The starting design is a helical minibinder of 84 residues, set against Csm2, a bacterial CRISPR system protein.

Target: MKMDKDSSLKLANKLSEDAKKIAQLWEGERGASKNKIRKFFSEFRRIERVYKNGGSTDESFYRILPQLKLIISKVYYDSQRSGNSLPMSIKSFFEKEIKSISVKEDFEEFMLYFEAILGFANLKN

Starting binder: SLKSLVLKLVKVIFAMNKKGPTKSLDKALKKLIKEILKFLAKDKGKPPPSKKRVDKAFKKFKKAFDKGGKDGVMKALIKLLKNS

Here is the predicted structure of the unmutated complex.
């Protein structure tokens, strides 16, 4: 029970205070384009729709997991293709977070975390 | 589990923030608050929460949302978990 309570507090803090800290870091980054970051969020939303349409089951999650992993490549490809690329700190954030997604609950938590960050961040176009 | 209930509650909070509060989202919020309080009471060997206690907690979360939106309710949730 204490461990369940501790993990619940960590989740709540991640989706509030930690998300605000990340949002502040992104606001301070040169090249942290609102449009580029929201474009990747839209990619995650599309994958989330496929997951939900499959019933939000373990099976539907494992079916879309390769698509999540491919976003790491898309993030780094975007950098090579564009002269105005996302900062390395933001690319590293995506890679770290995607690599941490191994079960459906991790994916659901990440979607909320990313949404929370974007909700706190005042990013420029 | 408690983490699962908290995750569901946060999903309701985010939906309320995006769409504004609705009758169905308020019902979902109150139900999840009840389930969390029930879980915490059971862990301490205490009886399930009374309707009055659930209503009080729900009103507190609604007030926190009205005053501070998503951020306000998240702070109320953290306080509930810490003090329980």
């Amino acid at each position: 029970m204490k461990m369940d309570k501790d993990s619940s507090l960590k989740l709540a803090n991640k989706l509030s205070e930690d998300a605000k800290k990340i949002a502040q870091l992104w606001e301070g980054e040169r090249g942290a384009s609102k449009n580029k970051i929201r474009k990747f969020f839209s990619e995650f939303r599309r994958i989330e729709r496929v997951y939900k349409n499959g019933g939000s089951t373990d099976e539907s999650f494992y079916r879309i997991l390769p698509q999540l992993k491919l976003i790491i490549s898309k993030v780094y490809y975007d950098s090579q293709r564009s002269g105005n690329s996302l900062p390395m700190s933001i690319k590293s954030f995506f890679e770290k977070e995607i690599k941490s997604i191994s079960v459906k609950e991790d994916f659901e938590e990440f979607m909320l975390y990313f949404e929370a960050i974007l909700g706190f961040a005042n990013l420029k176009n | 589990s408690l983490k699962s209930l908290v995750l569901k509650l946060v999903k309701v909070i985010f939906a309320m923030n995006k769409k504004g509060p609705t009758k169905s989202l308020d019902k979902a919020l109150k139900k999840l608050i009840k389930e969390i309080l029930k879980f915490l009471a059971k862990d301490k060997g205490k009886p399930p929460p009374s309707k009055k206690r659930v209503d009080k907690a729900f009103k507190k979360f609604k007030k926190a949302f009205d005053k501070g939106g998503k951020d306000g309710v998240m702070k109320a949730l953290i306080k509930l978990l810490k003090n329980s």

The binder rests mainly on its first and fourth helices. Helix 1 lies against target Leu11, Leu15, Leu112 and Ala116, helix 4 runs from target Leu9 to Phe120, and helix 2 touches target Met1. Every structure and every verdict on binding here comes from computation, not measurement. All mutations are in the binder, and each variant is compared with the parent sequence, the best design up to that point.

## Positions 7, 39 and 82

True or false: Leu7Met, Phe39Tyr and Lys82Glu together would cost the binder some of its binding to the target.

False; it gains predicted binding, and this variant becomes the parent sequence. In helix 1, Met7 keeps leucine's contacts with target Leu11 and Leu112 and also reaches Glu108. In helix 2, Tyr39 trades a contact with target Met1 for a hydrogen bond to Asp4, while Glu82 in helix 4 touches target Leu9 as lysine did. Longer reach and a new hydroxyl may both help, but no single mutation can take the credit.

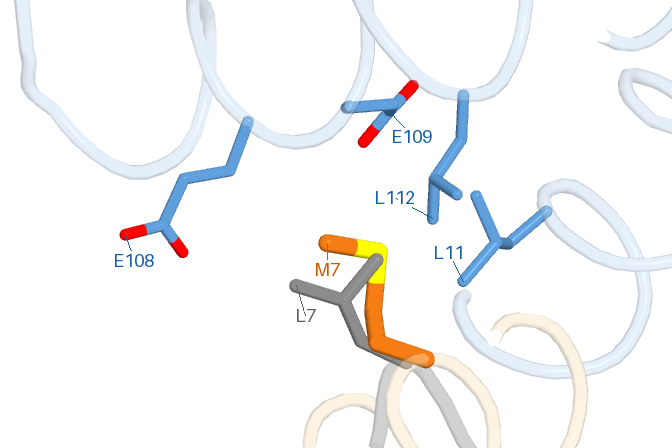
Leu7Met beside target Leu11, Glu108, Glu109 and Leu112, with the old side chain gray, the new one orange and target residues blue. Throughout, dashed lines are the polar contacts of just the one model drawn; the text counts only contacts that most of the models share.

## Position 43

If we make Asp43Ser, do we lose affinity?

No, predicted affinity is kept, and the parent sequence stands. Either residue in helix 2 touches target Met1, so the negative charge seems dispensable.

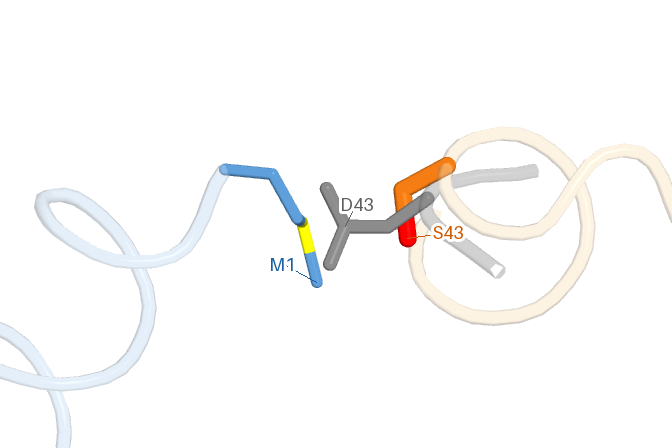
Asp43Ser beside target Met1.

## Position 10

Does Val10Leu hurt the binder's binding?

Yes, it hurts predicted binding. Leu10 in helix 1 adds target Leu11 to valine's contact with Leu15, but binder Met7 loses target Glu108, and binder Asp71 no longer rests against target Lys20. The extra bulk may nudge the helices out of place.

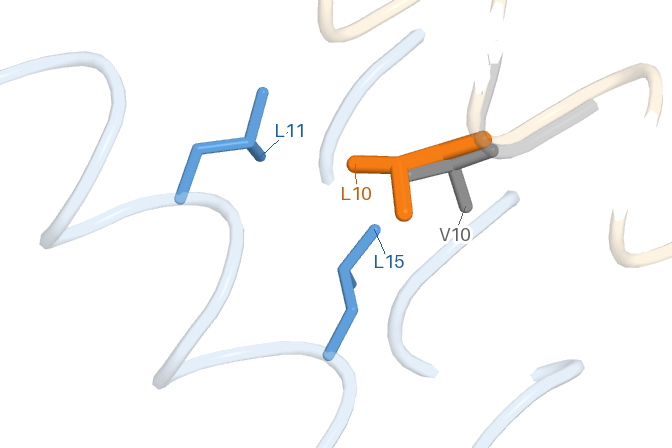
Val10Leu beside target Leu11 and Leu15.

## Position 70

Describe the change in predicted affinity resulting from Lys70Met.

Predicted affinity rises, and Met70 joins the parent sequence. Lysine in helix 4 touched only target Phe120, whereas methionine also covers Ala116 and Gly119. This nonpolar patch probably suits a flexible, uncharged side chain better than a charged one.

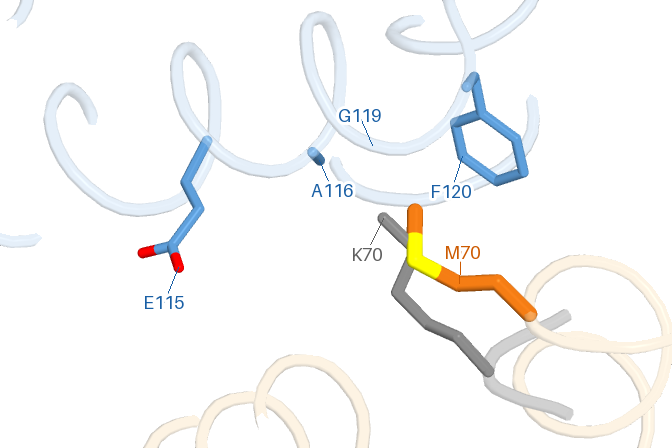
Lys70Met beside target Glu115, Ala116, Gly119 and Phe120.

## Positions 7, 39 and 70

What happens to binding of the target when the binder carries Met7Leu, Tyr39Phe and Met70Lys?

Predicted binding deteriorates sharply. Leu7 no longer reaches target Glu108, Phe39 cannot hydrogen-bond to target Asp4, and Lys70 gives up target Ala116 and Gly119. Met70 has already shown its value alone, but the shares of Met7 and Tyr39 remain unresolved. All three stay in the parent sequence.

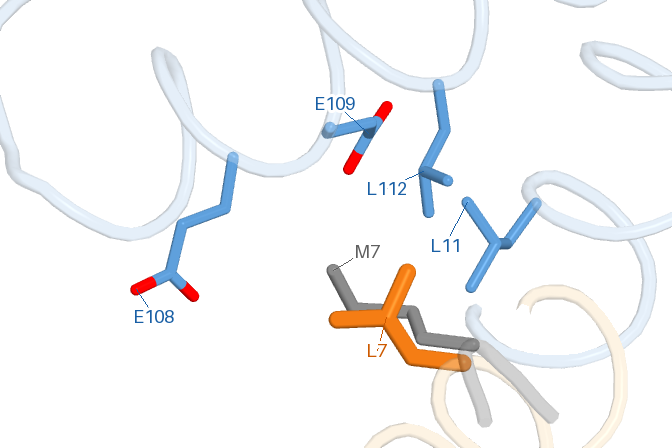
Met7Leu beside target Leu11, Glu108, Glu109 and Leu112.

## Position 14

True or false: Phe14Ile would cost the binder some of its binding to the target.

False; it gains predicted binding, and Ile14 is carried forward. Isoleucine holds on to target Glu115 and Ala116 but lets go of Leu112. Further along helix 1, binder Lys3 gains contact with target Ser7 and Ser8, and binder Val6 with target Ala12, though binder Leu2 leaves target Asp4. Removing the ring may let the helix settle more comfortably.

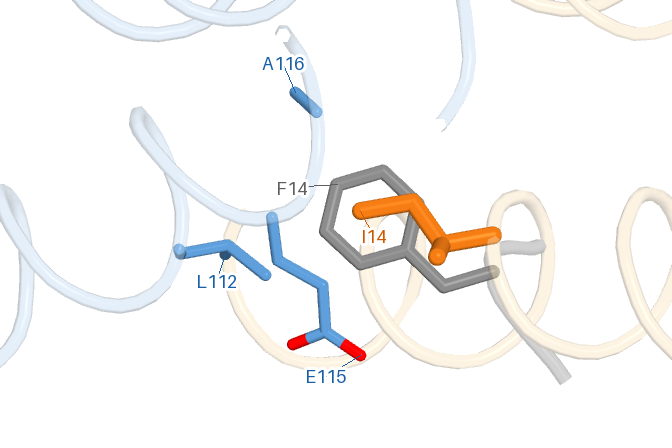
Phe14Ile beside target Leu112, Glu115 and Ala116.

## Positions 3, 6 and 78

If we make Lys3Arg, Val6Gln and Ile78Pro, do we lose affinity?

Yes, predicted affinity falls steeply. Arg3 leaves target Ser7, Ser8 and Leu11 for Glu105 and salt bridges with Glu108 and Glu109. Gln6 hydrogen-bonds to the backbone of target Ser8 but loses valine's contact with Ala12. Pro78 only grazes target Asn13, against which isoleucine sat. Proline may distort helix 4, and glutamine may suit its nonpolar surroundings poorly, but the effects cannot be separated.

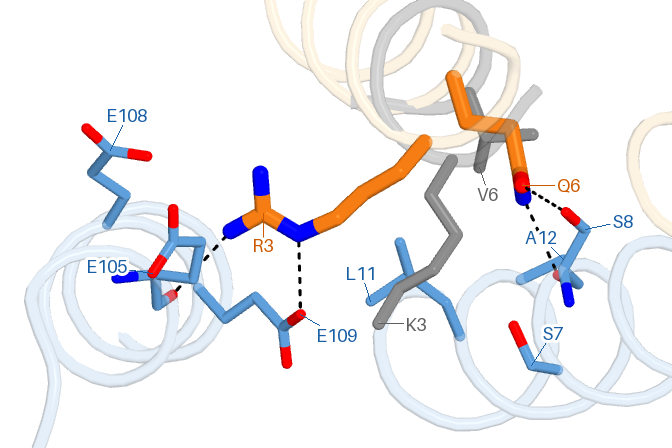
Lys3Arg and Val6Gln beside target Ser7, Ser8, Leu11, Ala12, Glu105, Glu108 and Glu109.

## Position 3

Does Lys3Ala hurt the binder's binding?

No, predicted binding is essentially unchanged, and the parent sequence keeps Lys3. Alanine retains the backbone hydrogen bond to target Ser8 while shedding the other contacts, including the salt bridge to Glu109. That bridge apparently contributes little.

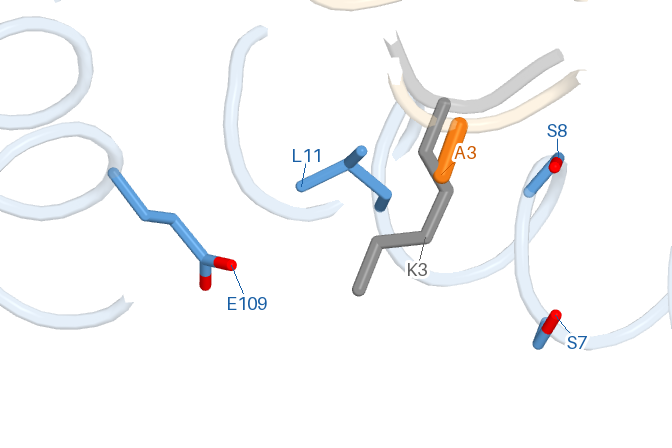
Lys3Ala beside target Ser7, Ser8, Leu11 and Glu109.

## Positions 2, 17 and 81

Describe the change in predicted affinity resulting from Leu2Ile, Asn17Asp and Leu81Asp.

Predicted affinity falls heavily, and the binder cannot be placed reliably, so its new contacts are unknown. In the parent sequence, Leu2 touches target Lys5 and Ser8, Asn17 hydrogen-bonds to the backbone of target Gly119, and Leu81 leans on target Leu9. Aspartate at 17 lacks the amide that can donate such a bond, and at 81 it would put a charge beside a leucine. Any of the three mutations could contribute.

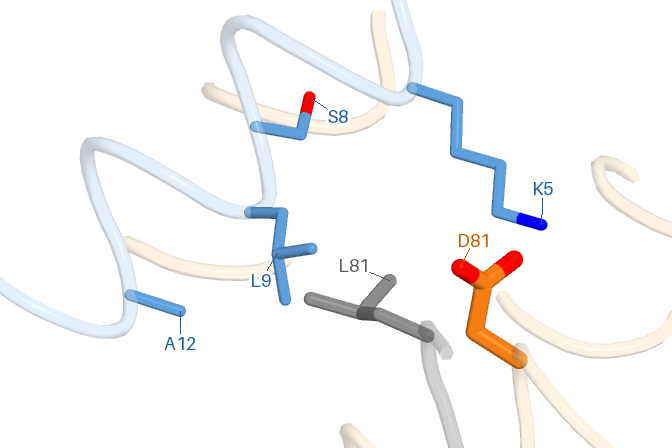
Leu81Asp, with the variant laid onto the parent sequence's pose, beside target Lys5, Ser8, Leu9 and Ala12.

## Positions 14, 43 and 81

What happens to binding of the target when the binder carries Ile14Met, Asp43Pro and Leu81Phe?

Predicted binding deteriorates greatly. Met14 reaches target Leu112, Pro43 loses the hydrogen bond that aspartate now makes to the backbone of target Met1, and Phe81 spreads onto target Lys5 and Ser8. Binder Lys3 and Val6 lose the contacts that arrived with Ile14. Added bulk or a proline in helix 2 may shift the fit, though no one mutation can be blamed.

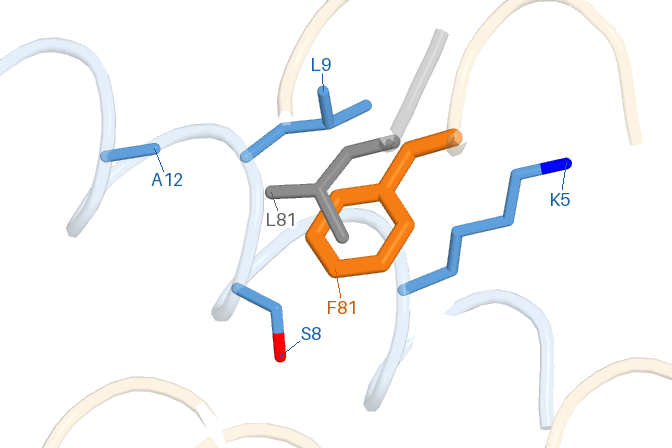
Leu81Phe beside target Lys5, Ser8, Leu9 and Ala12.

## Position 70 again

True or false: Met70Leu would cost the binder some of its binding to the target.

False; predicted binding is retained, and Met70 stays. Leucine loses target Ala116 but still covers Gly119 and Phe120, suggesting that a medium-sized nonpolar side chain is enough.

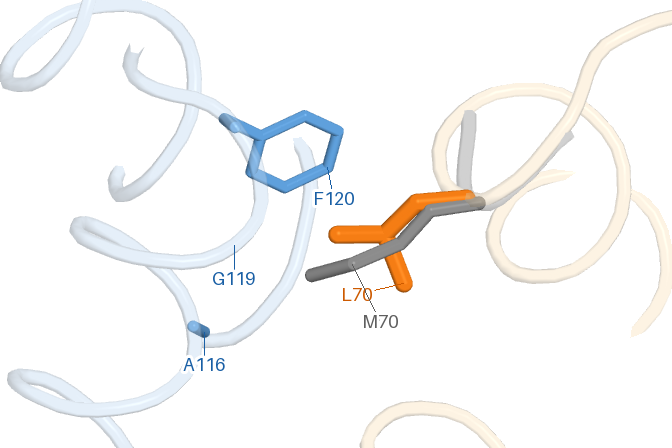
Met70Leu beside target Ala116, Gly119 and Phe120.

## Position 3 again

If we make Lys3Gln, do we lose affinity?

No, predicted affinity is kept, and the parent sequence is unchanged. Glutamine preserves the contacts with target Ser7, Ser8 and Leu11, and exchanges the Glu109 salt bridge for a hydrogen bond to Ser7. As with alanine, the charge seems optional.

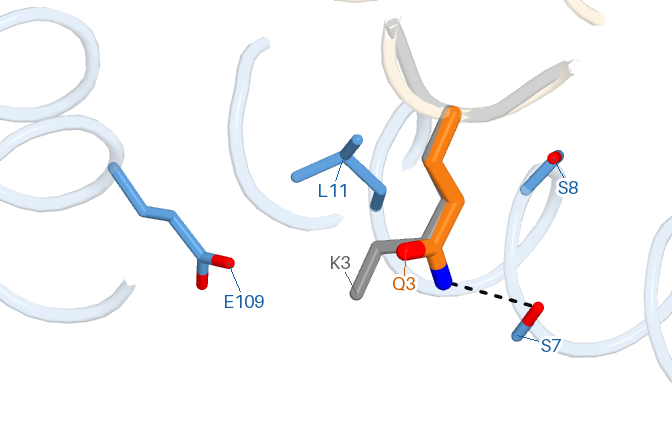
Lys3Gln beside target Ser7, Ser8, Leu11 and Glu109.

## Position 81

Does Leu81Ala hurt the binder's binding?

Yes, it hurts predicted binding badly. Alanine still touches target Leu9 and keeps the backbone hydrogen bond to Lys5, so its own contacts do not explain the drop. Elsewhere, binder Ile14 loses target Ala116, and binder Lys3 loosens against target Ser7 and Ser8. Leucine's volume may brace the wider interface.

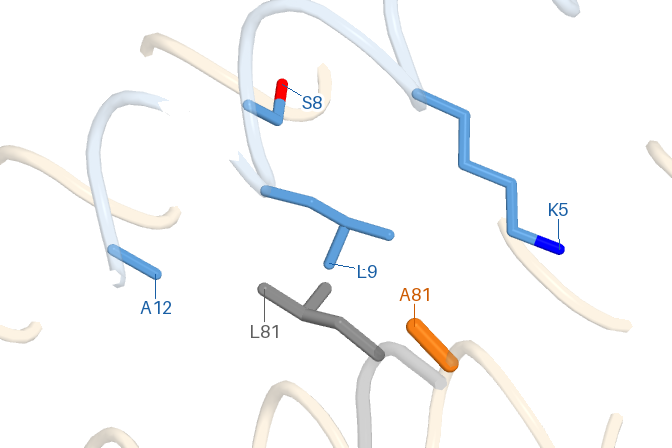
Leu81Ala beside target Lys5, Ser8, Leu9 and Ala12.

## Position 11

Describe the change in predicted affinity resulting from Lys11Ser.

Predicted affinity holds steady, and the binder keeps Lys11. In helix 1, the short serine only brushes target Leu112, where lysine lay against it, so this contact appears to matter little.

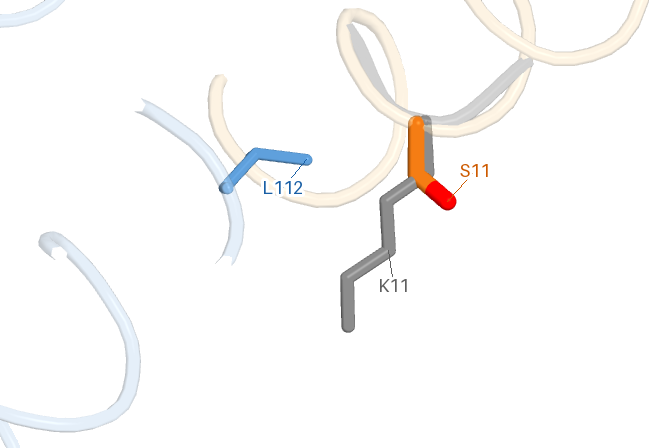
Lys11Ser beside target Leu112.

## Position 43 again

What happens to binding of the target when the current parent sequence carries Asp43Ser?

Predicted binding stays level, and Asp43 remains. Serine still touches target Met1 but gives up aspartate's hydrogen bond to its backbone. A bond at the very tip of the target chain is probably worth little.

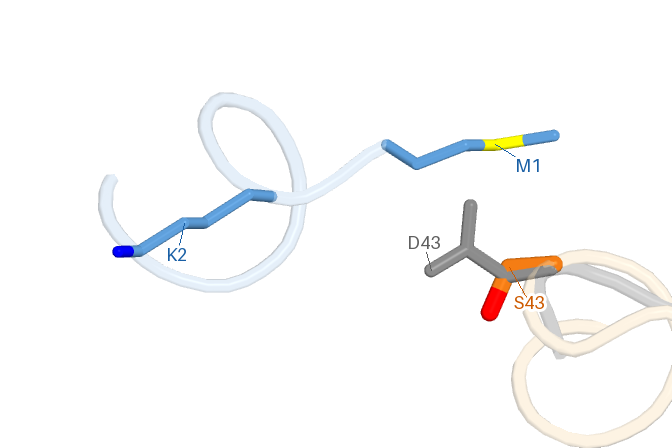
Asp43Ser beside target Met1 and Lys2.

## Positions 43, 74 and 78

True or false: Asp43Met, Met74Thr and Ile78His would cost the binder some of its binding to the target.

True, much predicted binding is lost. Met43 drops the hydrogen bond to target Met1 and reaches Lys5, Thr74 touches target Ser16 as methionine did, and His78 adds target Ala12 to isoleucine's contact with Asn13. These contacts hardly explain the loss. Making the face of helix 4 more polar is a plausible but untested cause.

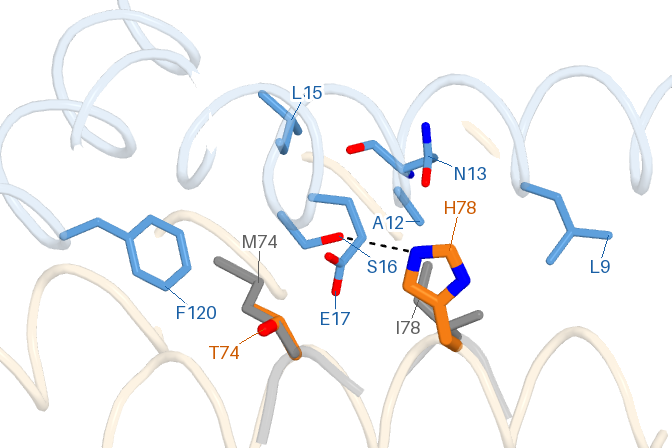
Ile78His and Met74Thr beside target Leu9, Ala12, Asn13, Leu15, Ser16, Glu17 and Phe120.

## Position 70 once more

If we make Met70Trp, do we lose affinity?

Yes, predicted affinity falls a long way. Tryptophan keeps target Ala116 and Phe120 and hydrogen-bonds to the backbone of Leu15, but it loses Gly119, which both methionine and leucine cover. Binder Lys3 and Val6 also lose contacts, suggesting that the large, rigid ring tilts the binder.

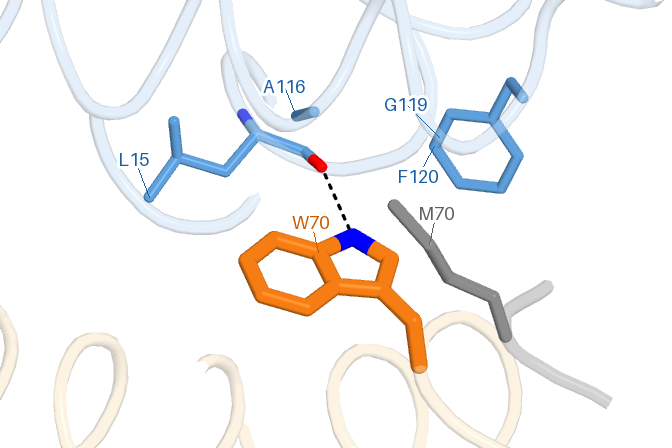
Met70Trp beside target Leu15, Ala116, Gly119 and Phe120.

## The resulting design

The best design is the parent sequence established by Phe14Ile, which also carries Leu7Met, Phe39Tyr, Lys70Met and Lys82Glu. Its interface is modelled with confidence, and its predicted binding is far better than that of the starting design.

Final binder: SLKSLVMKLVKVIIAMNKKGPTKSLDKALKKLIKEILKYLAKDKGKPPPSKKRVDKAFKKFKKAFDKGGMDGVMKALIKLLENS

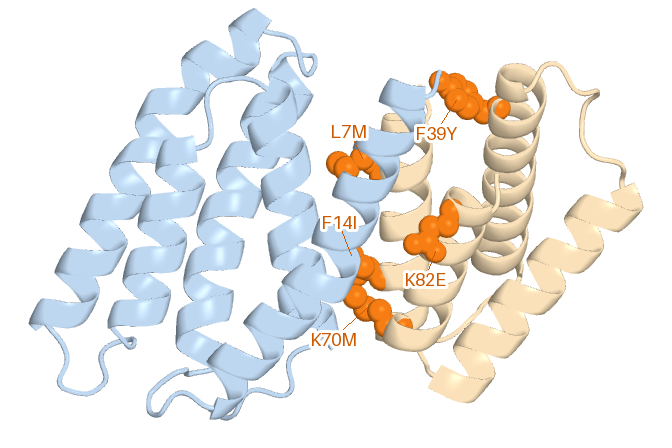
The whole final complex, with the target pale blue, the binder pale orange and side chains that differ from the start shown as orange spheres.

## What this target wants

The predictions favor nonpolar side chains of well-matched size on binder helices 1 and 4. The clearest preferences are methionine or leucine at 70, over target Gly119 and Phe120; leucine at 81, against target Leu9; isoleucine over phenylalanine at 14, by target Ala116; and valine over leucine at 10, by target Leu15. Binder Met7, Tyr39 and Glu82 are favored as a group, while the case for keeping Leu2, Val6, Asn17, Met74 and Ile78 rests only on combined mutations.

The charges at binder positions 3, 11 and 43 can each be removed at little predicted cost. The predictions disfavor lysine or tryptophan at 70 and alanine at 81. With less certainty, they also warn against prolines within helices, aspartate or phenylalanine at 81, and polar replacements on the face of helix 4. Extra hydrogen bonds and salt bridges do not appear to make up for a poorer fit.